The target is the ribonuclease P protein component from Bacteroidota.

Target sequence: MINSQTLGRTERLKSRKLIEQVFREGKSITAFPLRLTYARSAVAMSPLQAGFTASSKNFKKATDRNRIKRLLREAYRKQKHQLQSLAPEPEGPIVLFIIYTDKELPTFTLVEEKMKQLIDKLLNQLTINP

Starting nanobody, numbered sequentially along the chain: QVQLVETGGGLVQAGGSLRLSCAASGNISRFNELGWYRQAPGKQRELVAAIYRSGSTNYADSVQGRFTISRDNAKNAVYLQMNSLTPEDTAVYFCNAFYYEYRGQIVVEDYWGQGTQVTVSS

Co-folded model of the target and the binder:
């Protein structure tokens, strides 16, 4: 049974090769202060994989970066079902990375709002240029 | 630490042209992506054009064929040539520089300028 709001192990982008591919070849979408970079990858083993990070330039403490990553993951988890319904079948797996780029610690409310904008933009992009 | 400063904005009549410049305080050749974004009042910031380290480019559909992004690594500058402007191009235009590196984990740097106003009158 697939739970559309869980974020399982196979949905998390951890492969170094795939991460490097996304940043080398990917297209960027912005809903400031969030940035999303994505690419299609034939070698990915799951239809949709996501990674999360915060700028190390802006956040020197690992605890702050980990808190931001948790907020990003939670917001993504709640909203990713929209991507799961459209993206993977015709053109192959999607790998993406979501980055927090502002220097102030965010609230979850801000992250959730901008995550919605980011996902809406990605859906539009995938519809136009699959 | 890199600072980005946009210049070249202003008021122009529809059909006209402007060239935006973004001066960087540091070496732009290291960035994986350099770009121009814009934000009109009450709207979300949107991509206008990007140029990648490879030299390839990506343009918003609404500006394809009218705008050209370029860079000059020797001058540490990024440019946006804007032709055939319409009132719908009215916005604050932002320069962006994006860097990534893998050092056992992903490390990213994302720099933004303060923006320059472009106003296109009919």
């Amino acid at each position: 049974m697939i739970n559309s709001q869980t974020l399982g192990r196979t949905e998390r982008l951890k492969s170094r090769k795939l991460i490097e591919q996304v940043f080398r070849e990917g297209k960027s979408i912005t809903a400031f202060p969030l940035r999303l970079t994505y690419a299609r990858s034939a070698v990915a083993m799951s239809p949709l994989q996501a990674g999360f990070t915060a700028s190390s330039k802006n956040f020197k403490k690992a605890t702050d970066r980990n808190r931001i990553k948790r907020l990003l993951r939670e917001a993504y988890r709640k909203q990713k079902h929209q991507l799961q319904s459209l993206a993977p079948e015709p053109e192959g797996p999607i790998v993406l990375f979501i980055i927090y780029t502002d220097k102030e610690l965010p609230t979850f409310t801000l992250v959730e709002e901008k995550m919605k904008q980011l996902i809406d933009k990605l859906l539009n992009q995938l519809t136009i240029n699959p | 630490q890199v600072q980005l400063v946009e210049t070249g904005g202003g008021l122009v009549q529809a059909g006209g042209s402007l060239r935006l410049s973004c001066a960087a305080s540091g070496n732009i050749s290291r960035f994986n992506e350099l770009g121009w974004y814009r934000q009109a009042p009450g709207k979300q910031r949107e991509l206008v054009a990007a140029i990648y380290r490879s030299g390839s480019t990506n343009y918003a559909d609404s500006v394809q064929g009218r705008f050209t992004i370029s860079r000059d690594n020797a001058k540490n500058a990024v440019y946006l040539q804007m032709n055939s402007l319409t009132p719908e191009d009215t916005a604050v235009y932002f320069c962006n520089a994006f860097y990534y590196e893998y050092r056992g984990q992903i490390v990213v740097e994302d720099y933004w300028g303060q923006g320059t106003q472009v106003t296109v009158s009919s």

Every structure and effect on binding described here is computed rather than measured.

## Design 1: E33M, N96K, D110Y

Against this target, E33M, N96K and D110Y make for a far worse predicted binder. All three original residues engage target R35: E33 and D110 through salt bridges, N96 through a hydrogen bond. The mutant cannot be placed reliably, but removing both acids and putting a lysine beside that arginine probably turns attraction into repulsion. The starting nanobody remains the current lead.

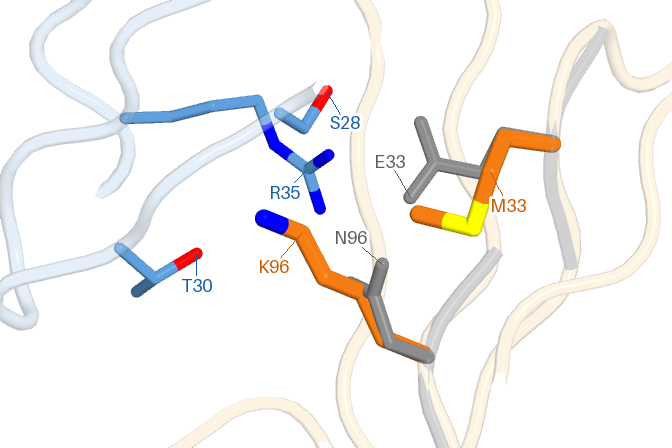
E33M and N96K laid onto the starting pose near target S28, T30 and R35, with old side chains gray, new ones orange and target residues blue. Here and below, any dashes link polar atoms that lie close in one sampled model; the text counts only contacts that most of the models share.

## Design 2: N96R, F98Y, E109D, Y111F

Should N96R, F98Y, E109D and Y111F be adopted, the target is expected to be held far more weakly. In the current lead, N96 hydrogen-bonds to target R35, F98 lies against target F23, R35 and I99, and Y111 rests on target K57. No dependable binding mode emerges for the mutant. Another positive charge beside R35 is a plausible culprit, though it is not tested alone.

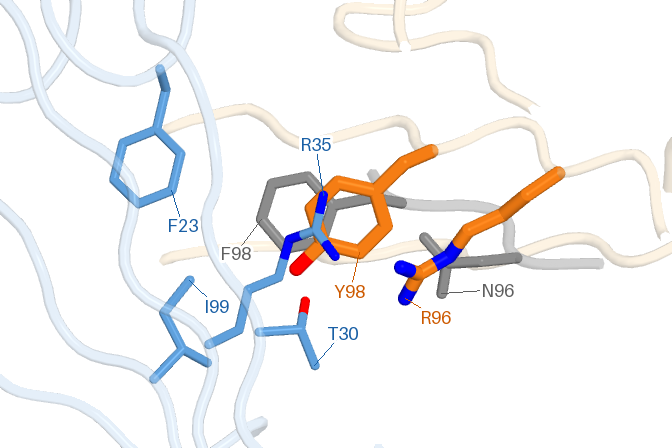
F98Y and N96R with target F23, T30, R35 and I99.

## Design 3: S54G, Y100F

Grafting S54G and Y100F onto the current lead improves its predicted grip, and both carry forward. Without its hydroxyl, the ring at CDR3 position 100 keeps target F23 and trades target R24 for the more hydrophobic F97. Position 54 in CDR2 makes no consistent contact either way, although glycine allows more backbone conformations. Either mutation could be responsible.

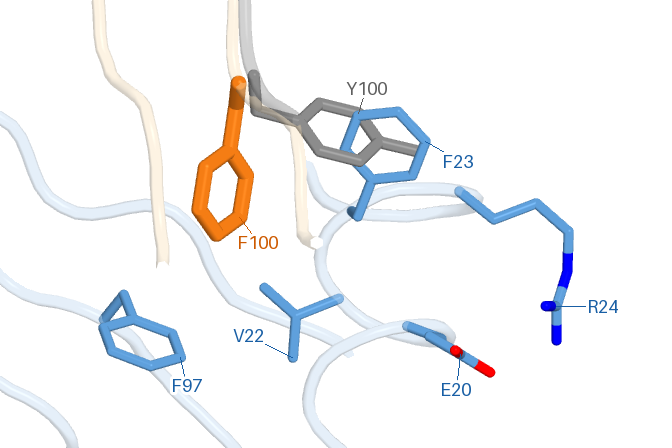
Y100F among target E20, V22, F23, R24 and F97.

## Design 4: N96Q, F98T, F100V, G104T

The binder is altered by N96Q, F98T, F100V and G104T, and its modelled grip loosens. Q96 only grazes target R35, while T98 picks up a hydrogen bond to it and the T104 backbone bonds to target R16. Both shortened side chains, T98 and V100, touch target F23, but they lose target I99 and F97 respectively, and the nanobody shifts. The new polar contacts apparently cannot replace that hydrophobic coverage.

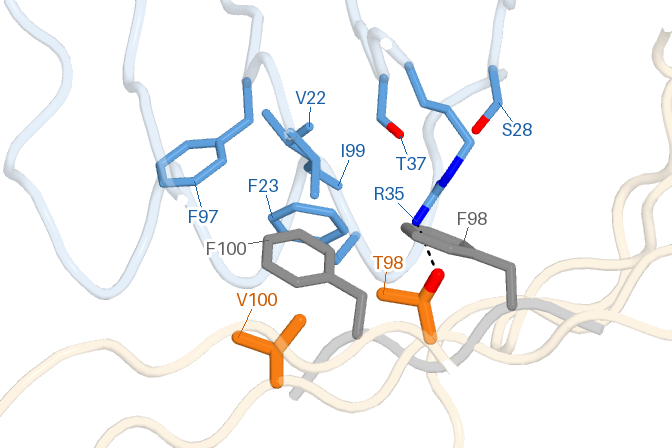
F98T and F100V near target F23, R35, F97 and I99.

## Design 5: Y52D, F98D, E101M

As for Y52D, F98D and E101M, they sharply weaken predicted affinity. D98 forms a salt bridge with target R35 but gives up target I99, and D52 loses tyrosine's light touch on target G26 and K27. The binder moves, breaking E33's hydrogen bond to target S28. Stripping water from a carboxylate in a partly hydrophobic site may cost more than the salt bridge returns.

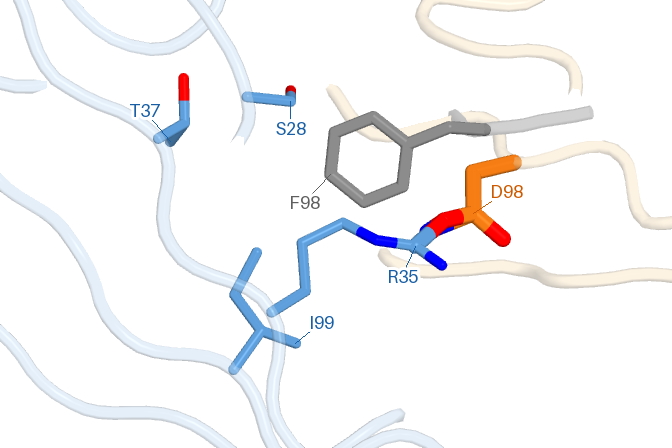
F98D beside target S28, R35, T37 and I99.

## Design 6: F98Y, F100Y, D110P

With F98Y, F100Y and D110P, computed binding comes out far weaker than for the current lead. The complex is too uncertain to read new contacts from. Proline cannot keep D110's salt bridge to target R35 and restricts the backbone, while Y98 adds a hydroxyl to a ring that sat against target R35 and I99. Both are likelier suspects than Y100, which the starting nanobody accommodates.

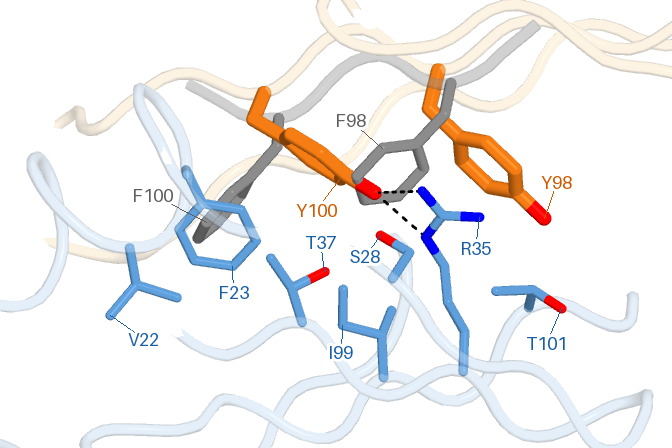
F100Y and F98Y near target V22, F23, R35 and I99.

## Design 7: Y52R, V108D, Y111R

Y52R, V108D and Y111R make for a much worse binder in the prediction. R52 gains a hydrogen bond to the backbone of target G26. However, D108 keeps target S55 while losing valine's hydrophobic contact with target I99, and R111 brings a positive charge close to target K57. The CDR3 mutations therefore look like the liabilities.

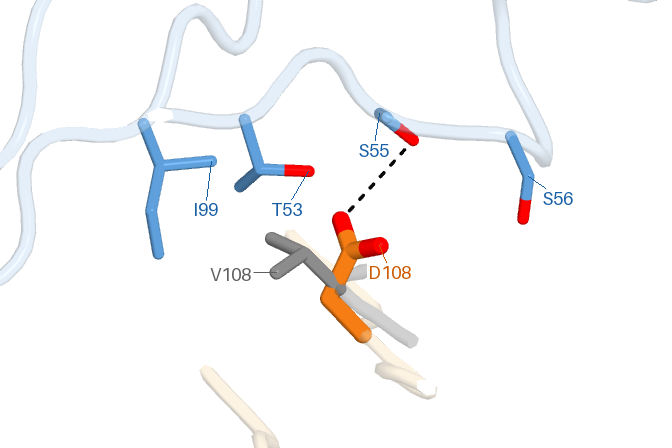
V108D with target T53, S55, S56 and I99.

## Design 8: Y52K

Should Y52K be adopted, the target is predicted to be held more tightly, so this becomes the current lead. Tyrosine only brushes target G26 and K27, whereas lysine hydrogen-bonds to the G26 backbone. Binder N58 also settles against target K27, and binder F100 against target I19. This single mutation earns the credit, probably because a slim, flexible donor reaches the loop's backbone easily.

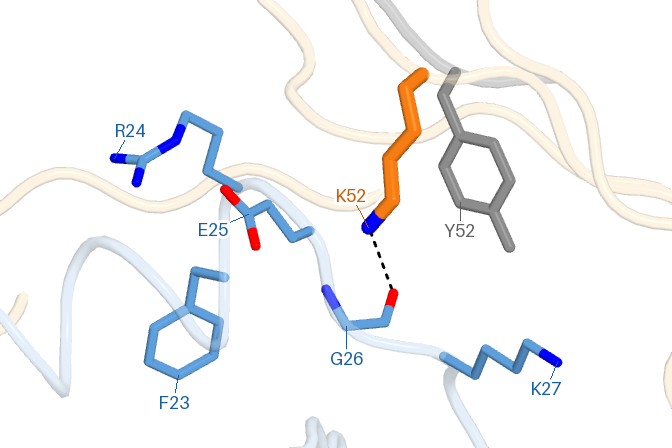
Y52K beside target F23, R24, E25, G26 and K27.

## Design 9: S56T, F98L, E101I, I106P

Adding S56T, F98L, E101I and I106P to the current lead improves its computed grip, and all four are kept. Unlike serine, T56 lies against target E25 and hydrogen-bonds to its backbone. L98 retains target F23 and R35, P106 retains target I19 and F97, and I101 has no lasting contact. In the framework, Y37 gains a hydrogen bond to target R35. Closer CDR2 engagement is a reasonable explanation, but the contributions cannot be separated.

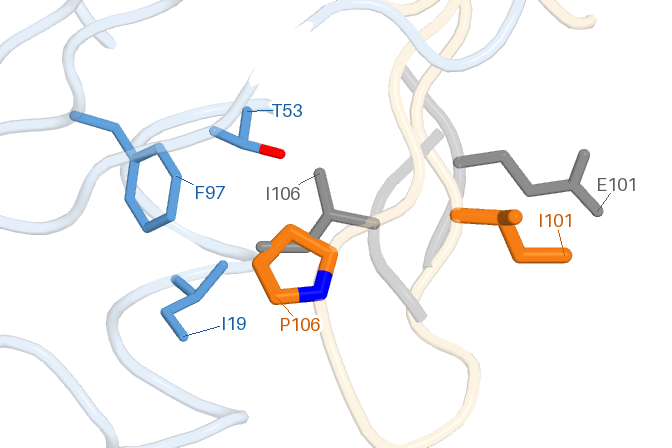
I106P and E101I with target I19, T53 and F97.

## Design 10: K52Y, T56S, Q105G

The binder takes on K52Y, T56S and Q105G, and its predicted grip is loosened. K52 lies along target R24 to G26 and hydrogen-bonds to target G26 and T37, while tyrosine merely skims the surface. S56 lets go of target E25, and the backbone bond between binder G54 and target R24 disappears. Since Q105 hardly touches the target, the CDR2 reversions are the likely cause.

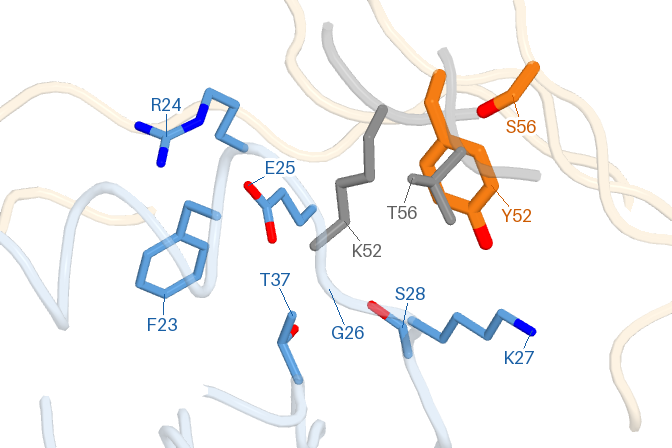
K52Y and T56S along target F23 to S28, with T37.

## Design 11: N58G, Y102M

N58G and Y102M together weaken predicted affinity. G58 loses asparagine's hydrogen bond to the backbone of target S28. M102 keeps tyrosine's partners, target R16 and I19, and adds E20, yet binder Y37 and G54 lose their bonds to target R35 and R24. The extra helix contact seemingly fails to offset a looser hydrogen-bond network.

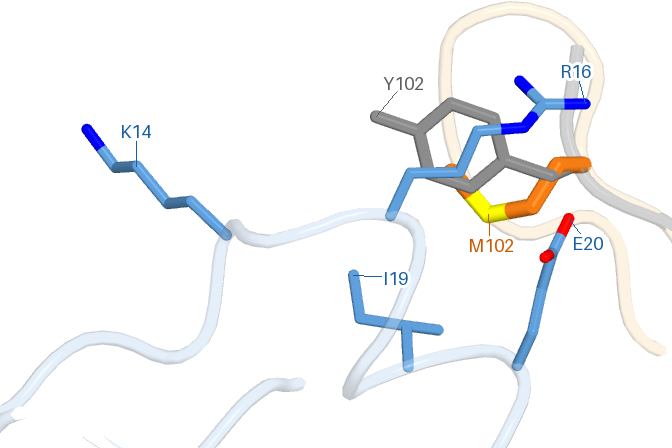
Y102M near target K14, R16, I19 and E20.

## Design 12: R53D, Y111G

With R53D and Y111G, modelled binding comes out weaker than for the current lead. Glycine removes the ring that rests on target K57. R53 has only a glancing contact with target R24 and D53 has no stable one, but neighboring G54 and T56 also lose their bonds to the target backbone. Damage at either site could explain the result.

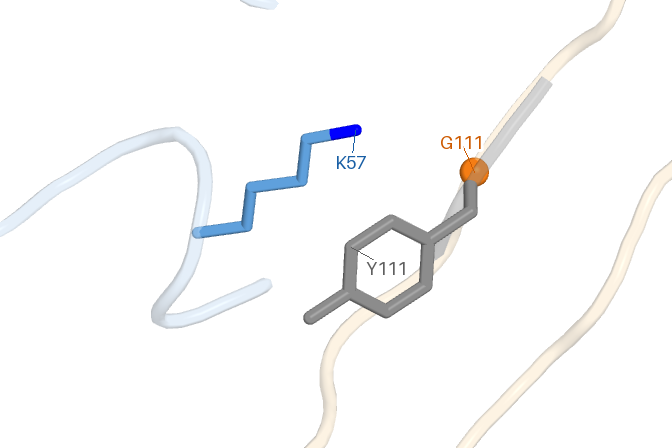
Y111G beside target K57.

## Design 13: K52W, T56D, Q105Y

Against the target, K52W, T56D and Q105Y make for a worse computed binder. W52 still hydrogen-bonds to target G26 and now leans on target K27, but lacks lysine's contacts with target R24, E25 and T37. D56 leaves target E25, perhaps through charge repulsion, and Y105 finds no partner. Keeping the G26 bond is evidently not enough.

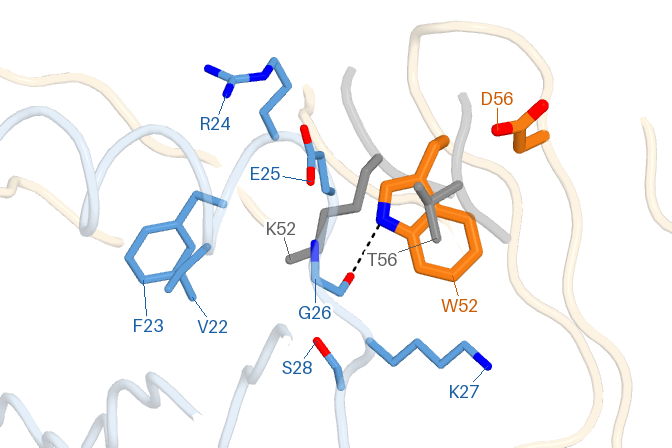
K52W and T56D along target V22 to S28.

## Design 14: R53S, T57I, Y111W

Should R53S, T57I and Y111W be adopted, a tighter hold is expected, and they join the current lead. W111 rests on target K57 as tyrosine did, possibly offering the lysine a broader aromatic face. S53 still only grazes target R24, and binder I57 makes no regular contact. Elsewhere, K52 gains a hydrogen bond to target S28 and D110 re-forms its salt bridge with target R35, so the benefit may be partly indirect.

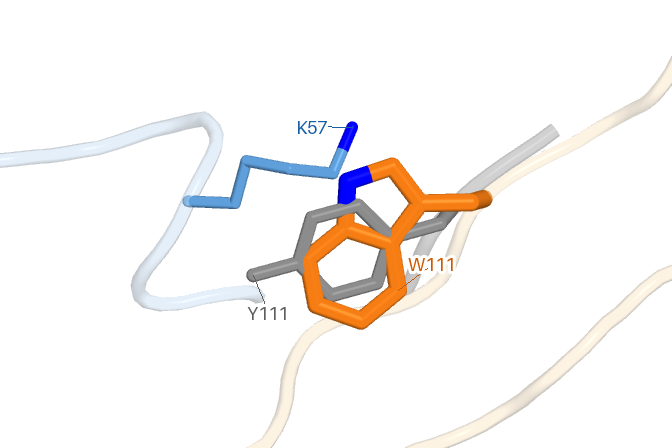
Y111W beside target K57.

## Design 15: F100Y

Grafting F100Y onto the current lead leaves its predicted grip about unchanged, so F100 stays. Both rings sit against target I19, E20 and F23, and the hydroxyl seems to matter little. This hints that S54G contributed in design 3, although the surroundings have changed since.

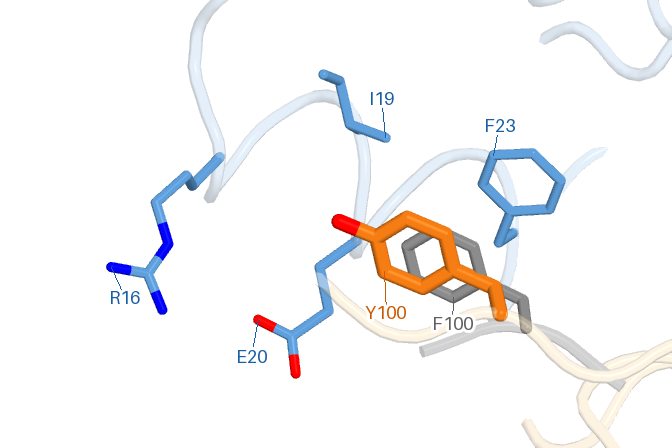
F100Y among target R16, I19, E20 and F23.

## What the predictions favor

The best overall is design 14, predicted to bind far better than the start. It carries Y52K, R53S, S54G, S56T, T57I, F98L, Y100F, E101I, I106P and Y111W.

Final sequence: QVQLVETGGGLVQAGGSLRLSCAASGNISRFNELGWYRQAPGKQRELVAAIKSGGTINYADSVQGRFTISRDNAKNAVYLQMNSLTPEDTAVYFCNALYFIYRGQPVVEDWWGQGTQVTVSS

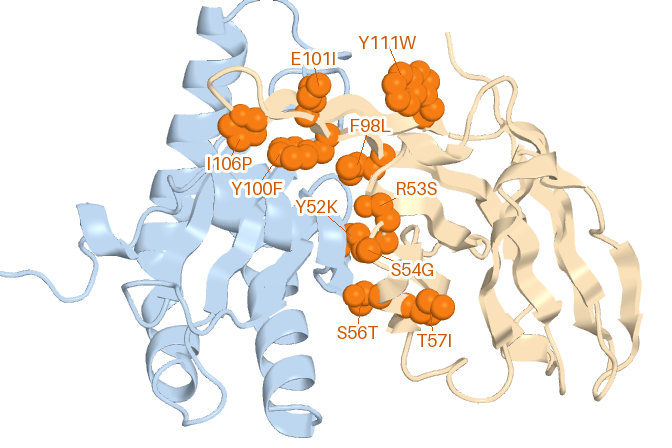
The final complex, with the target pale blue, the binder pale orange and side chains that differ from the start as orange spheres.

The predictions favor surrounding target R35 with acids and neutral hydrogen-bond partners, here binder E33, D110, N96 and Y37. The target's hydrophobic surface around I19, F23 and F97 suits nonpolar CDR3 residues: leucine or phenylalanine at 98, either phenylalanine or tyrosine at 100, proline or isoleucine at 106, and valine at 108. An aromatic residue at binder position 111 covers target K57.

CDR2 does best when it hydrogen-bonds along the target backbone from R24 to S28, using K52, G54, T56 and N58. Lysine at 52 is the only gain shown by a mutation on its own.

The things to avoid are inferred from combined mutations: positive charge at binder positions 96 or 111, acids at 98, 108 or the CDR2 contact face, loss of the acids at 33 and 110, bulky rings at 52, and small replacements for the rings at 100 and 111.